User: The target is shikimate kinase from a Flavobacteriales bacterium.

Target sequence: MIYLIGYMGSGKTTIAAGLSNMLKLPYVDTDEEIQKKTNFTINEIFKKFDEIYFRKIEKEIFTNIKGNKIVSTGGGLPIYSDNMKYIKRNGISIYLKTPIQILHNRLKKSSDNRPLIQKVKKPDLKKFIKKQIKEREYFYKQASFILETKDLSKEEILRKIHSFICSR

Starting nanobody, numbered sequentially along the chain: EVQLVESGGGLVQPGGSLRLSCAASGRTDDIRLVGWFRQAPGQEREFVALILWGISFSDYSDSAKGRFTISRDNAKNTVYLQMNSLKPEDTGVYFCAAEERGSGKYDYWGQGTQVTVSS

A model of the two together, with the target as the first chain:
């Protein structure tokens, strides 16, 4: 199993799709799988239940993904429910470490569908991202490979990940 | 349209057990969530347990935790509530309800089944 981890907006699903084509393996996005299996959007789950319940649902869905796949994980997934320990036991993980400015630019354009940031005021968003990454990075840095994406194209990112996977 | 029919209620002594059933019929493919509620005479209806239809995730009220188990039989479109260690305060009419959409409300309700816990 190959896991992509990192903050929301880091490009995990885009890279997972590219790796899927290169390796001829299926890919799964955990947030999409949650929506498919429950018939709820992520926003609906947060509104109807709360984040604690979302993390329980997330763990249930995540631990039932079977087979040799590329898994694009939700940005919070590695932090909760001992999921990072599960990732380390079950495969290779790649942390897509994307510069905060790039994350900020991507997220201010798409915040409506992201429950954890949709209520953060626009002027405070960058500071919120920085703080949250600082809190989460203890888990992200446990990845098998840490890839800083600054100044790298999609193709360069894919080649570096592919080279890492093939050298193992 | 979804129709829900409860069964399995009855009279039981304190410490006893009952299994309630909620049989769903009609367009059940759109059900996302089934819950059990109960209502004692003169009281408001209260939440007991719920189960998500697609992934068998469940949750319970504080009074139900450890004594009640909700489950689903996929082949029969039926949700069960196994009630163990019953107490007099569990007495009431038990209703199942289903949510078809994420509006935050239960769209369909059964008629209810009476549970009486008395010596």
């Amino acid at each position: 199993m190959i896991y992509l981890i990192g903050y929301m907006g880091s490009g995990k699903t885009t890279i997972a799709a590219g790796l899927s084509n290169m390796l001829k393996l299926p890919y799964v996005d955990t947030d999409e799988e949650i929506q498919k299996k429950t018939n709820f959007t992520i926003n609906e789950i947060f509104k109807k239940f709360d984040e604690i319940y979302f993390r329980k649902i997330e763990k249930e869905i995540f631990t039932n993904i079977k087979g040799n796949k590329i898994v694009s994980t939700g940005g919070g997934l590695p932090i909760y429910s001992d999921n990072m320990k599960y990732i380390k036991r079950n495969g290779i993980s790649i942390y897509l470490k994307t510069p905060i400015q790039i994350l900020h630019n991507r997220l201010k354009k798409s915040s409506d569908n992201r429950p954890l940031i949709q209520k953060v005021k626009k002027p405070d968003l960058k500071k919120f991202i920085k703080k949250q990454i600082k809190e989460r990075e203890y888990f992200y840095k446990q990845a098998s490979f840490i890839l800083e994406t600054k100044d790298l194209s999609k193709e360069e990112i894919l080649r570096k990940i592919h080279s890492f996977i093939c050298s193992r | 349209e979804v129709q829900l029919v409860e069964s399995g209620g009855g009279l039981v002594q304190p410490g006893g057990s009952l299994r309630l059933s909620c049989a769903a019929s009609g367009r059940t493919d759109d059900i996302r969530l089934v819950g059990w509620f109960r209502q004692a005479p003169g009281q408001e209806r209260e939440f007991v347990a719920l189960i998500l239809w697609g992934i068998s995730f469940s949750d319970y009220s504080d009074s139900a935790k450890g004594r009640f188990t909700i489950s689903r039989d996929n082949a029969k479109n039926t949700v069960y509530l196994q009630m163990n260690s019953l107490k007099p305060e569990d007495t009431g009419v038990y209703f199942c309800a289903a949510e078809e959409r994420g509006s935050g409300k239960y769209d369909y309700w059964g008629q209810g089944t009476q549970v009486t816990v008395s010596s």

All structures and effects here are computed by modelling the complexes, not measured.

Would R32K, in CDR1, make the binder better?

Model: Probably not; the prediction looks worse. The binder's R32 lies against target N39 and F40, hydrogen-bonds to the N39 backbone and forms a salt bridge with target E44. With lysine, the model cannot place the binder reliably. Arginine's broad guanidinium group may bridge these partners better than a single amine. The starting design remains the baseline.

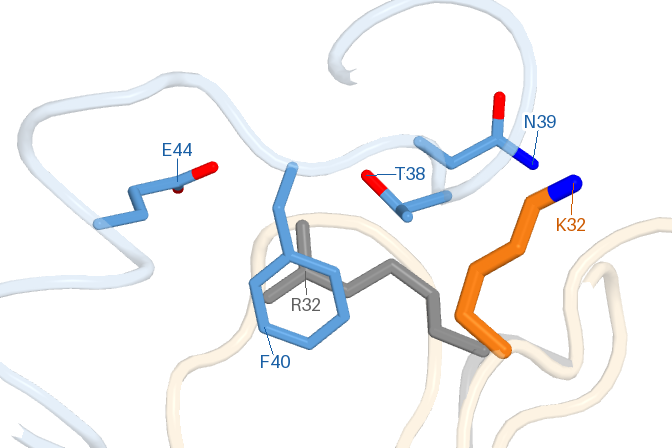
R32K laid onto the starting pose near target T38, N39, F40 and E44, with the old side chain gray, the new one orange and target residues blue. Dashes in these pictures mark polar contacts in a single prediction; the text counts only contacts that most of the models share.

User: What's R101K, in CDR3, likely to do to binding?

Model: Likely enhance it. Arginine here has no consistent contact, whereas lysine settles against N39 in a target loop. Its slimmer tip may fit more easily, and the design improves even though binder D59 loses a hydrogen bond to target Y53. R101K joins the baseline.

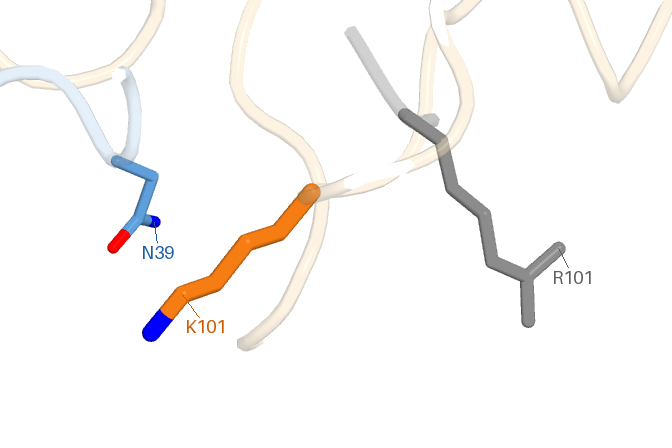
R101K beside target N39.

User: Is the F57L variant, in CDR2, predicted to bind the target more strongly?

Model: Yes, it appears to bind more strongly. Both side chains rest on Y53, K56 and I57 of a target helix. Since the partners are unchanged, the gain may come from shape, with leucine covering this largely nonpolar patch more comfortably than a rigid ring. F57L is carried forward.

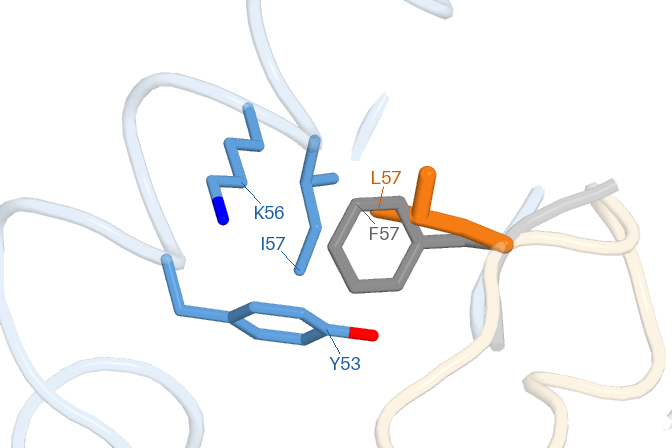
F57L with target Y53, K56 and I57.

User: Is predicted binding lower or higher after L57V and K101N together?

Model: Neither; essentially the same. Valine keeps leucine's partners, also touches target E60, and makes a backbone hydrogen bond to target Y53. Asparagine meets target N39 as lysine does, while binder L33 loses touch with target K48. Each change may be harmless, or their effects may cancel. The baseline keeps L57 and K101.

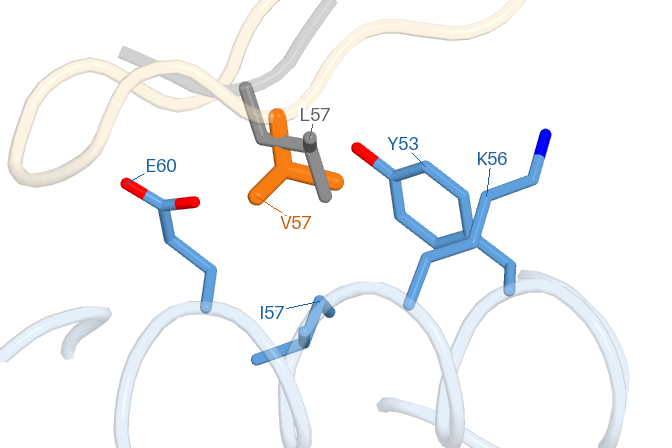
L57V with target Y53, K56, I57 and E60.

User: Where does the D29S variant, in CDR1, stand relative to the baseline?

Model: Level with it in the predictions. Aspartate and serine both only graze target N39, so the negative charge seems to matter little at this edge of the interface. D29 stays.

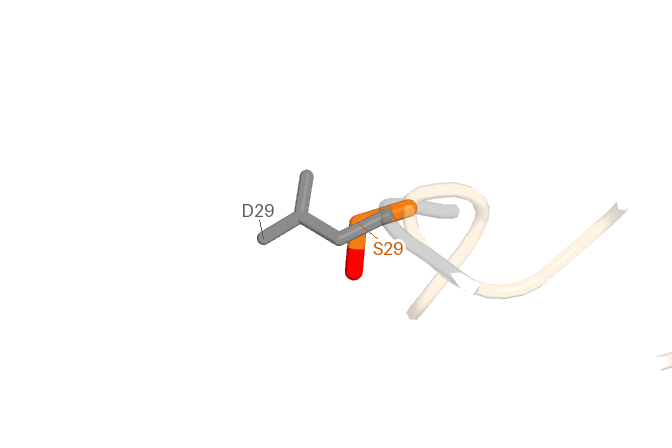
D29S, with no target residue near enough to be drawn.

User: Is L57S deleterious to binding?

Model: Yes, it is predicted to be. Serine gives up leucine's packing against target Y53, K56 and I57. Instead it hydrogen-bonds to target E60 through both side chain and backbone, and the backbone of binder S56 bonds to E60 too. These bonds compete with water and apparently cannot replace the nonpolar contact. L57 stays.

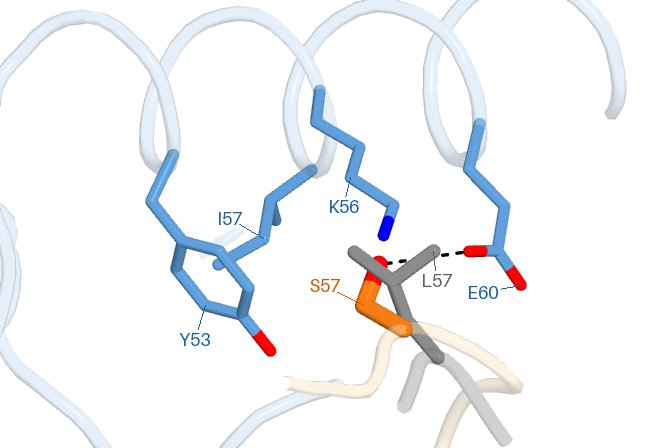
L57S with target Y53, K56, I57 and E60.

User: Would R32K combined with S58G, in CDR2, make the binder better?

Model: Probably not; the modelled binding looks worse. K32 still touches target N39 and F40, but lacks arginine's hydrogen bond to the N39 backbone and its salt bridge with target E44. Glycine, like serine, only brushes target Y53, though binder L57 gains a backbone hydrogen bond to that residue. R32K is the likelier cause, since it also fares worse alone. Neither change is kept.

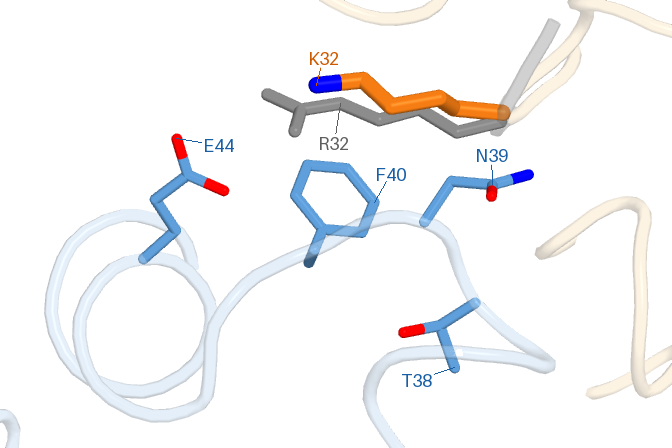
R32K with target T38, N39, F40 and E44.

User: What are T28I and R32K, both in CDR1, likely to do to binding?

Model: Likely diminish it. Neither threonine nor isoleucine at 28 keeps a contact with the target. This time K32 retains the salt bridge with target E44 and the contact with N39 and F40, losing just its hydrogen bond to the N39 backbone. Binder D29 and I31 gain backbone hydrogen bonds to N39, yet the design still falls short. This suggests that arginine offers more than its charge, although T28I is not tested alone. The baseline is unchanged.

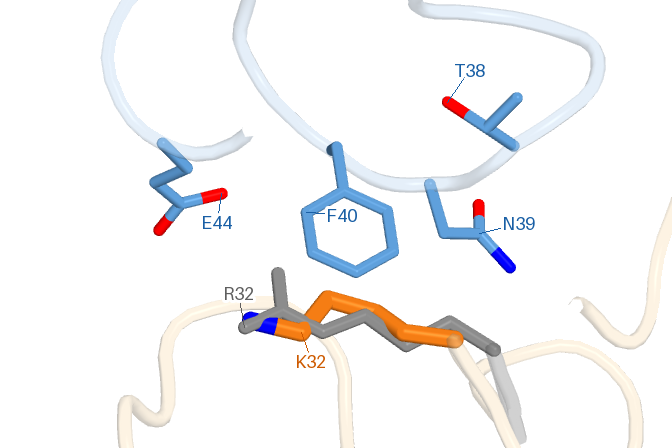
R32K with target T38, N39, F40 and E44.

User: Is the S58R variant predicted to bind the target more strongly?

Model: No, it appears to bind more weakly. Arginine skims target Y53 just as serine does, and binder I55 gains a contact with target E60. Those contacts don't explain the drop. A long, charged side chain may be awkward in this part of CDR2, and the change is discarded.

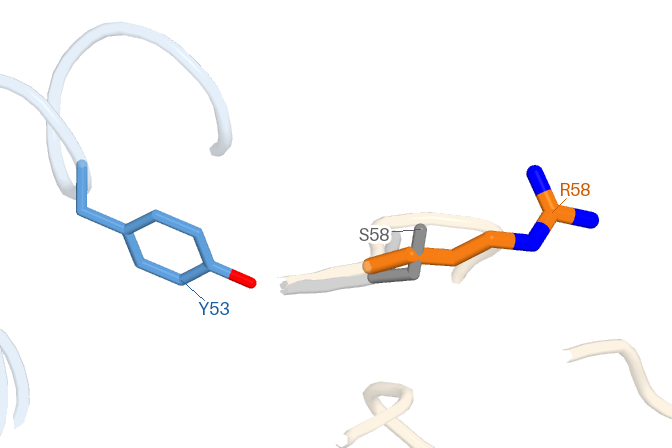
S58R beside target Y53.

User: Is predicted binding lower or higher after L33D, in CDR1, together with S58G?

Model: Higher. L33 leans on target F40 and K48, and aspartate trades that packing for a salt bridge with K48, whose positive tip suits an acidic partner. G58 remains marginal to target Y53. Elsewhere, binder L52 gains contact with target F49, binder Y106 hydrogen-bonds to K48, and the backbone of binder L57 hydrogen-bonds to Y53.

That last bond also appears in the earlier design containing S58G, so glycine may let the loop adjust. Neither change is tested alone, so the credit belongs to the pair, and both enter the baseline.

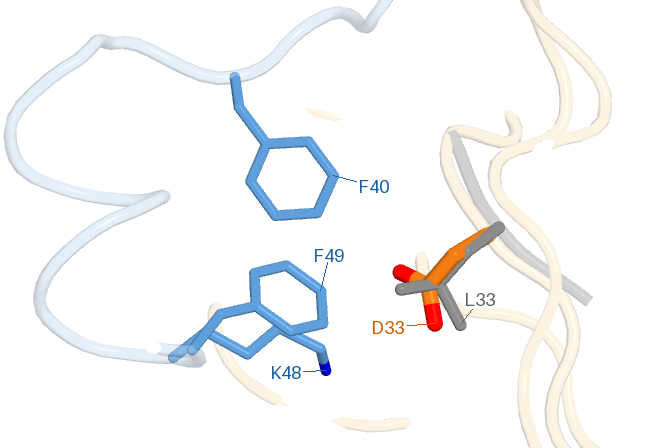
L33D with target F40, K48 and F49.

User: Where does the L57Y variant stand relative to that baseline?

Model: Far behind it, by prediction. Tyrosine still touches target Y53 and K56, but loses the contact with target I57 and the backbone hydrogen bond to Y53. Its large ring may keep the loop from seating against the helix, consistent with leucine's earlier advantage over phenylalanine. L57 stays.

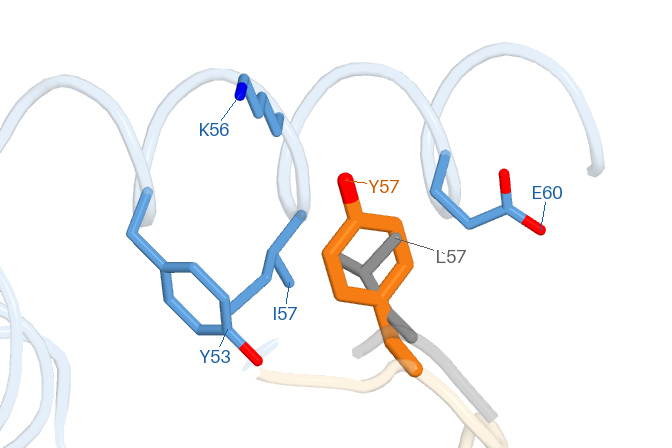
L57Y with target Y53, K56, I57 and E60.

User: Is L50I, in CDR2, deleterious to binding?

Model: Yes, the model suggests so. Both residues sit against F49 in a target loop, so the contacts alone give no reason. Isoleucine branches closer to the backbone and may meet the ring less snugly, despite being the same size. L50 stays.

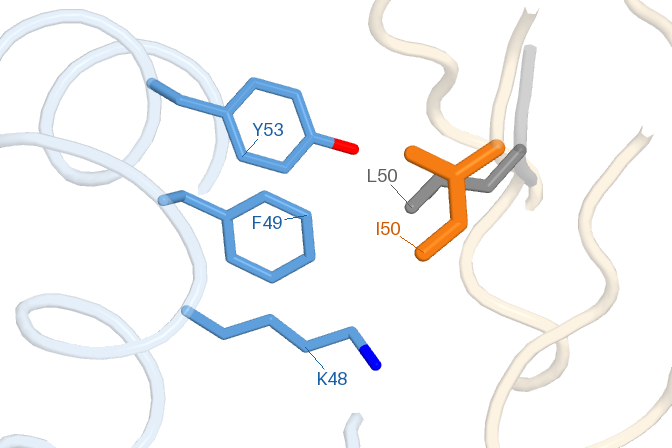
L50I with target K48, F49 and Y53.

User: Would E99V, in CDR3, make the binder better?

Model: Probably not; the prediction looks far worse. Binder E99 forms a salt bridge with target K48, which a short, uncharged valine cannot do. The variant has no dependable modelled pose, so its contacts are unknown, but the result suggests that this charge pair helps anchor the binder. E99 stays.

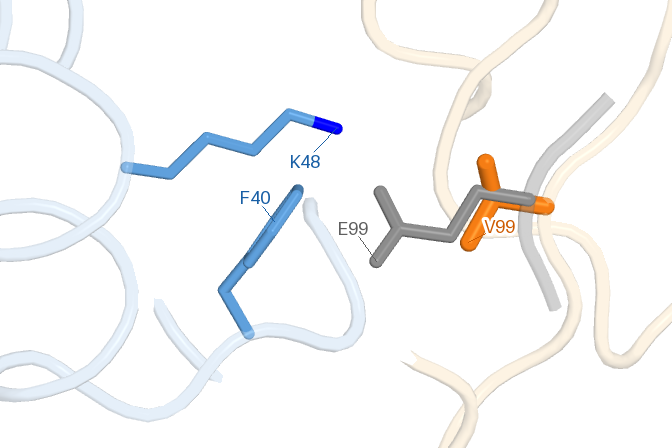
E99V with target F40 and K48.

User: What's E100M, next door, likely to do to binding?

Model: Likely nothing. Neither glutamate nor methionine holds a contact with the target here. Binder D33 loses its salt bridge with target K48 without an evident cost, which cautions against crediting that bridge alone for the earlier gain. The baseline keeps E100.

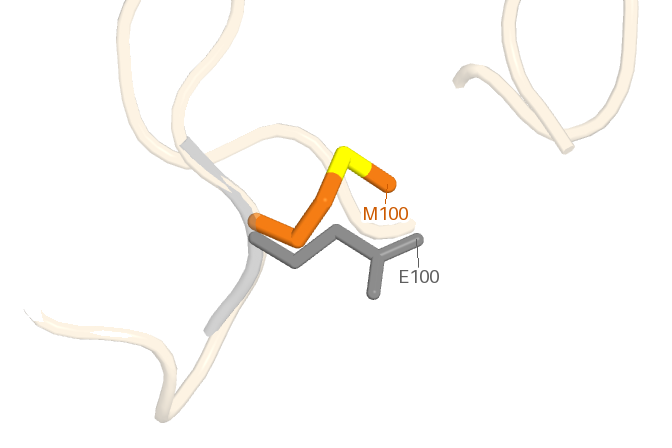
E100M, with no target residue near enough to be drawn.

User: Is the L57R variant predicted to bind the target more strongly?

Model: No, it appears to bind much more weakly. Arginine still touches target Y53 and K56 and gains a salt bridge with target E60. However, it loses the contact with target I57 and the backbone hydrogen bond to Y53, and brings a positive charge close to K56. Poorer packing and repulsion plausibly outweigh the new bridge. L57 stays.

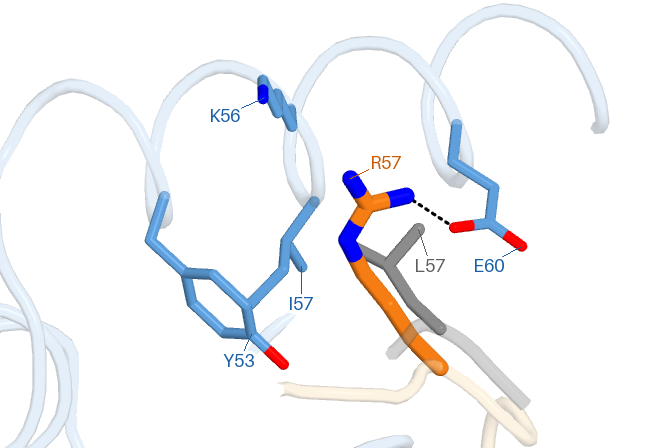
L57R with target Y53, K56, I57 and E60.

User: Is predicted binding lower or higher after K101H?

Model: Much lower. Histidine keeps lysine's contact with target N39 and even adds a hydrogen bond to its backbone, so the contacts do not account for the loss. A rigid ring may suit this spot poorly. Lost charge alone is a doubtful explanation, because the design with neutral asparagine here, alongside L57V, holds level. K101 stays.

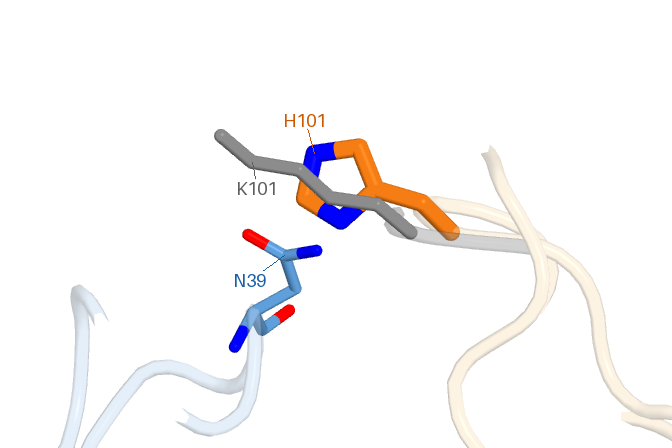
K101H beside target N39.

User: Which design is best overall, and what does this target want from a binder?

Model: The best carries L33D, F57L, S58G and R101K. It is predicted to bind far better than the starting nanobody, with a confidently modelled interface.

Final sequence: EVQLVESGGGLVQPGGSLRLSCAASGRTDDIRDVGWFRQAPGQEREFVALILWGISLGDYSDSAKGRFTISRDNAKNTVYLQMNSLKPEDTGVYFCAAEEKGSGKYDYWGQGTQVTVSS

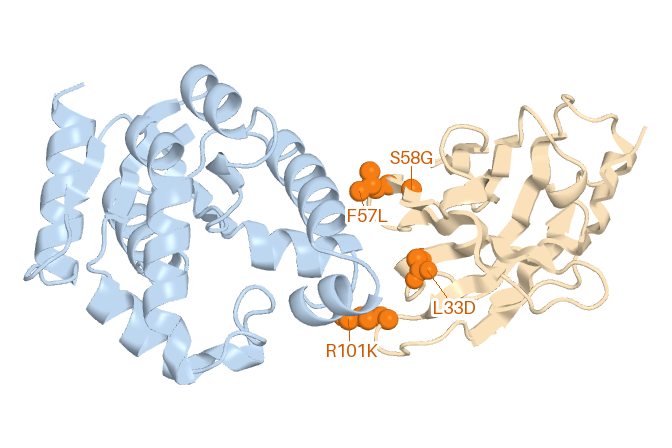
The whole final complex, with the target pale blue, the binder pale orange and side chains that differ from the start shown as orange spheres.

The predictions favor nonpolar CDR2 side chains against the target's helical surface and neighboring loops. Binder position 57 does best with a moderately sized aliphatic residue, leucine or possibly valine, over target Y53, K56 and I57. Leucine is preferred to isoleucine at binder 50, against target F49. Binder L52 covers target F40, F49, Y53 and I57, binder I55 meets target K37, T38, I57 and E60, and binder D59 touches target Y53, though no alternatives are tested at those positions.

Around this patch, the predictions favor matched charges. Target K48 pairs with binder E99 and D33 and hydrogen-bonds to Y106. The case for E99 is the strongest, while D33 is supported only together with G58. Binder 32 wants arginine, which spans target N39, F40 and E44, and lysine suits binder 101 beside target N39. Binder positions 29 and 100 tolerate the changes tried.

The predictions argue against aromatic rings, serine or arginine at binder 57, lysine at 32, arginine at 58, valine at 99, and histidine or arginine at 101. In particular, they disfavor giving up nonpolar contact with the target helix to gain a hydrogen bond or salt bridge with target E60.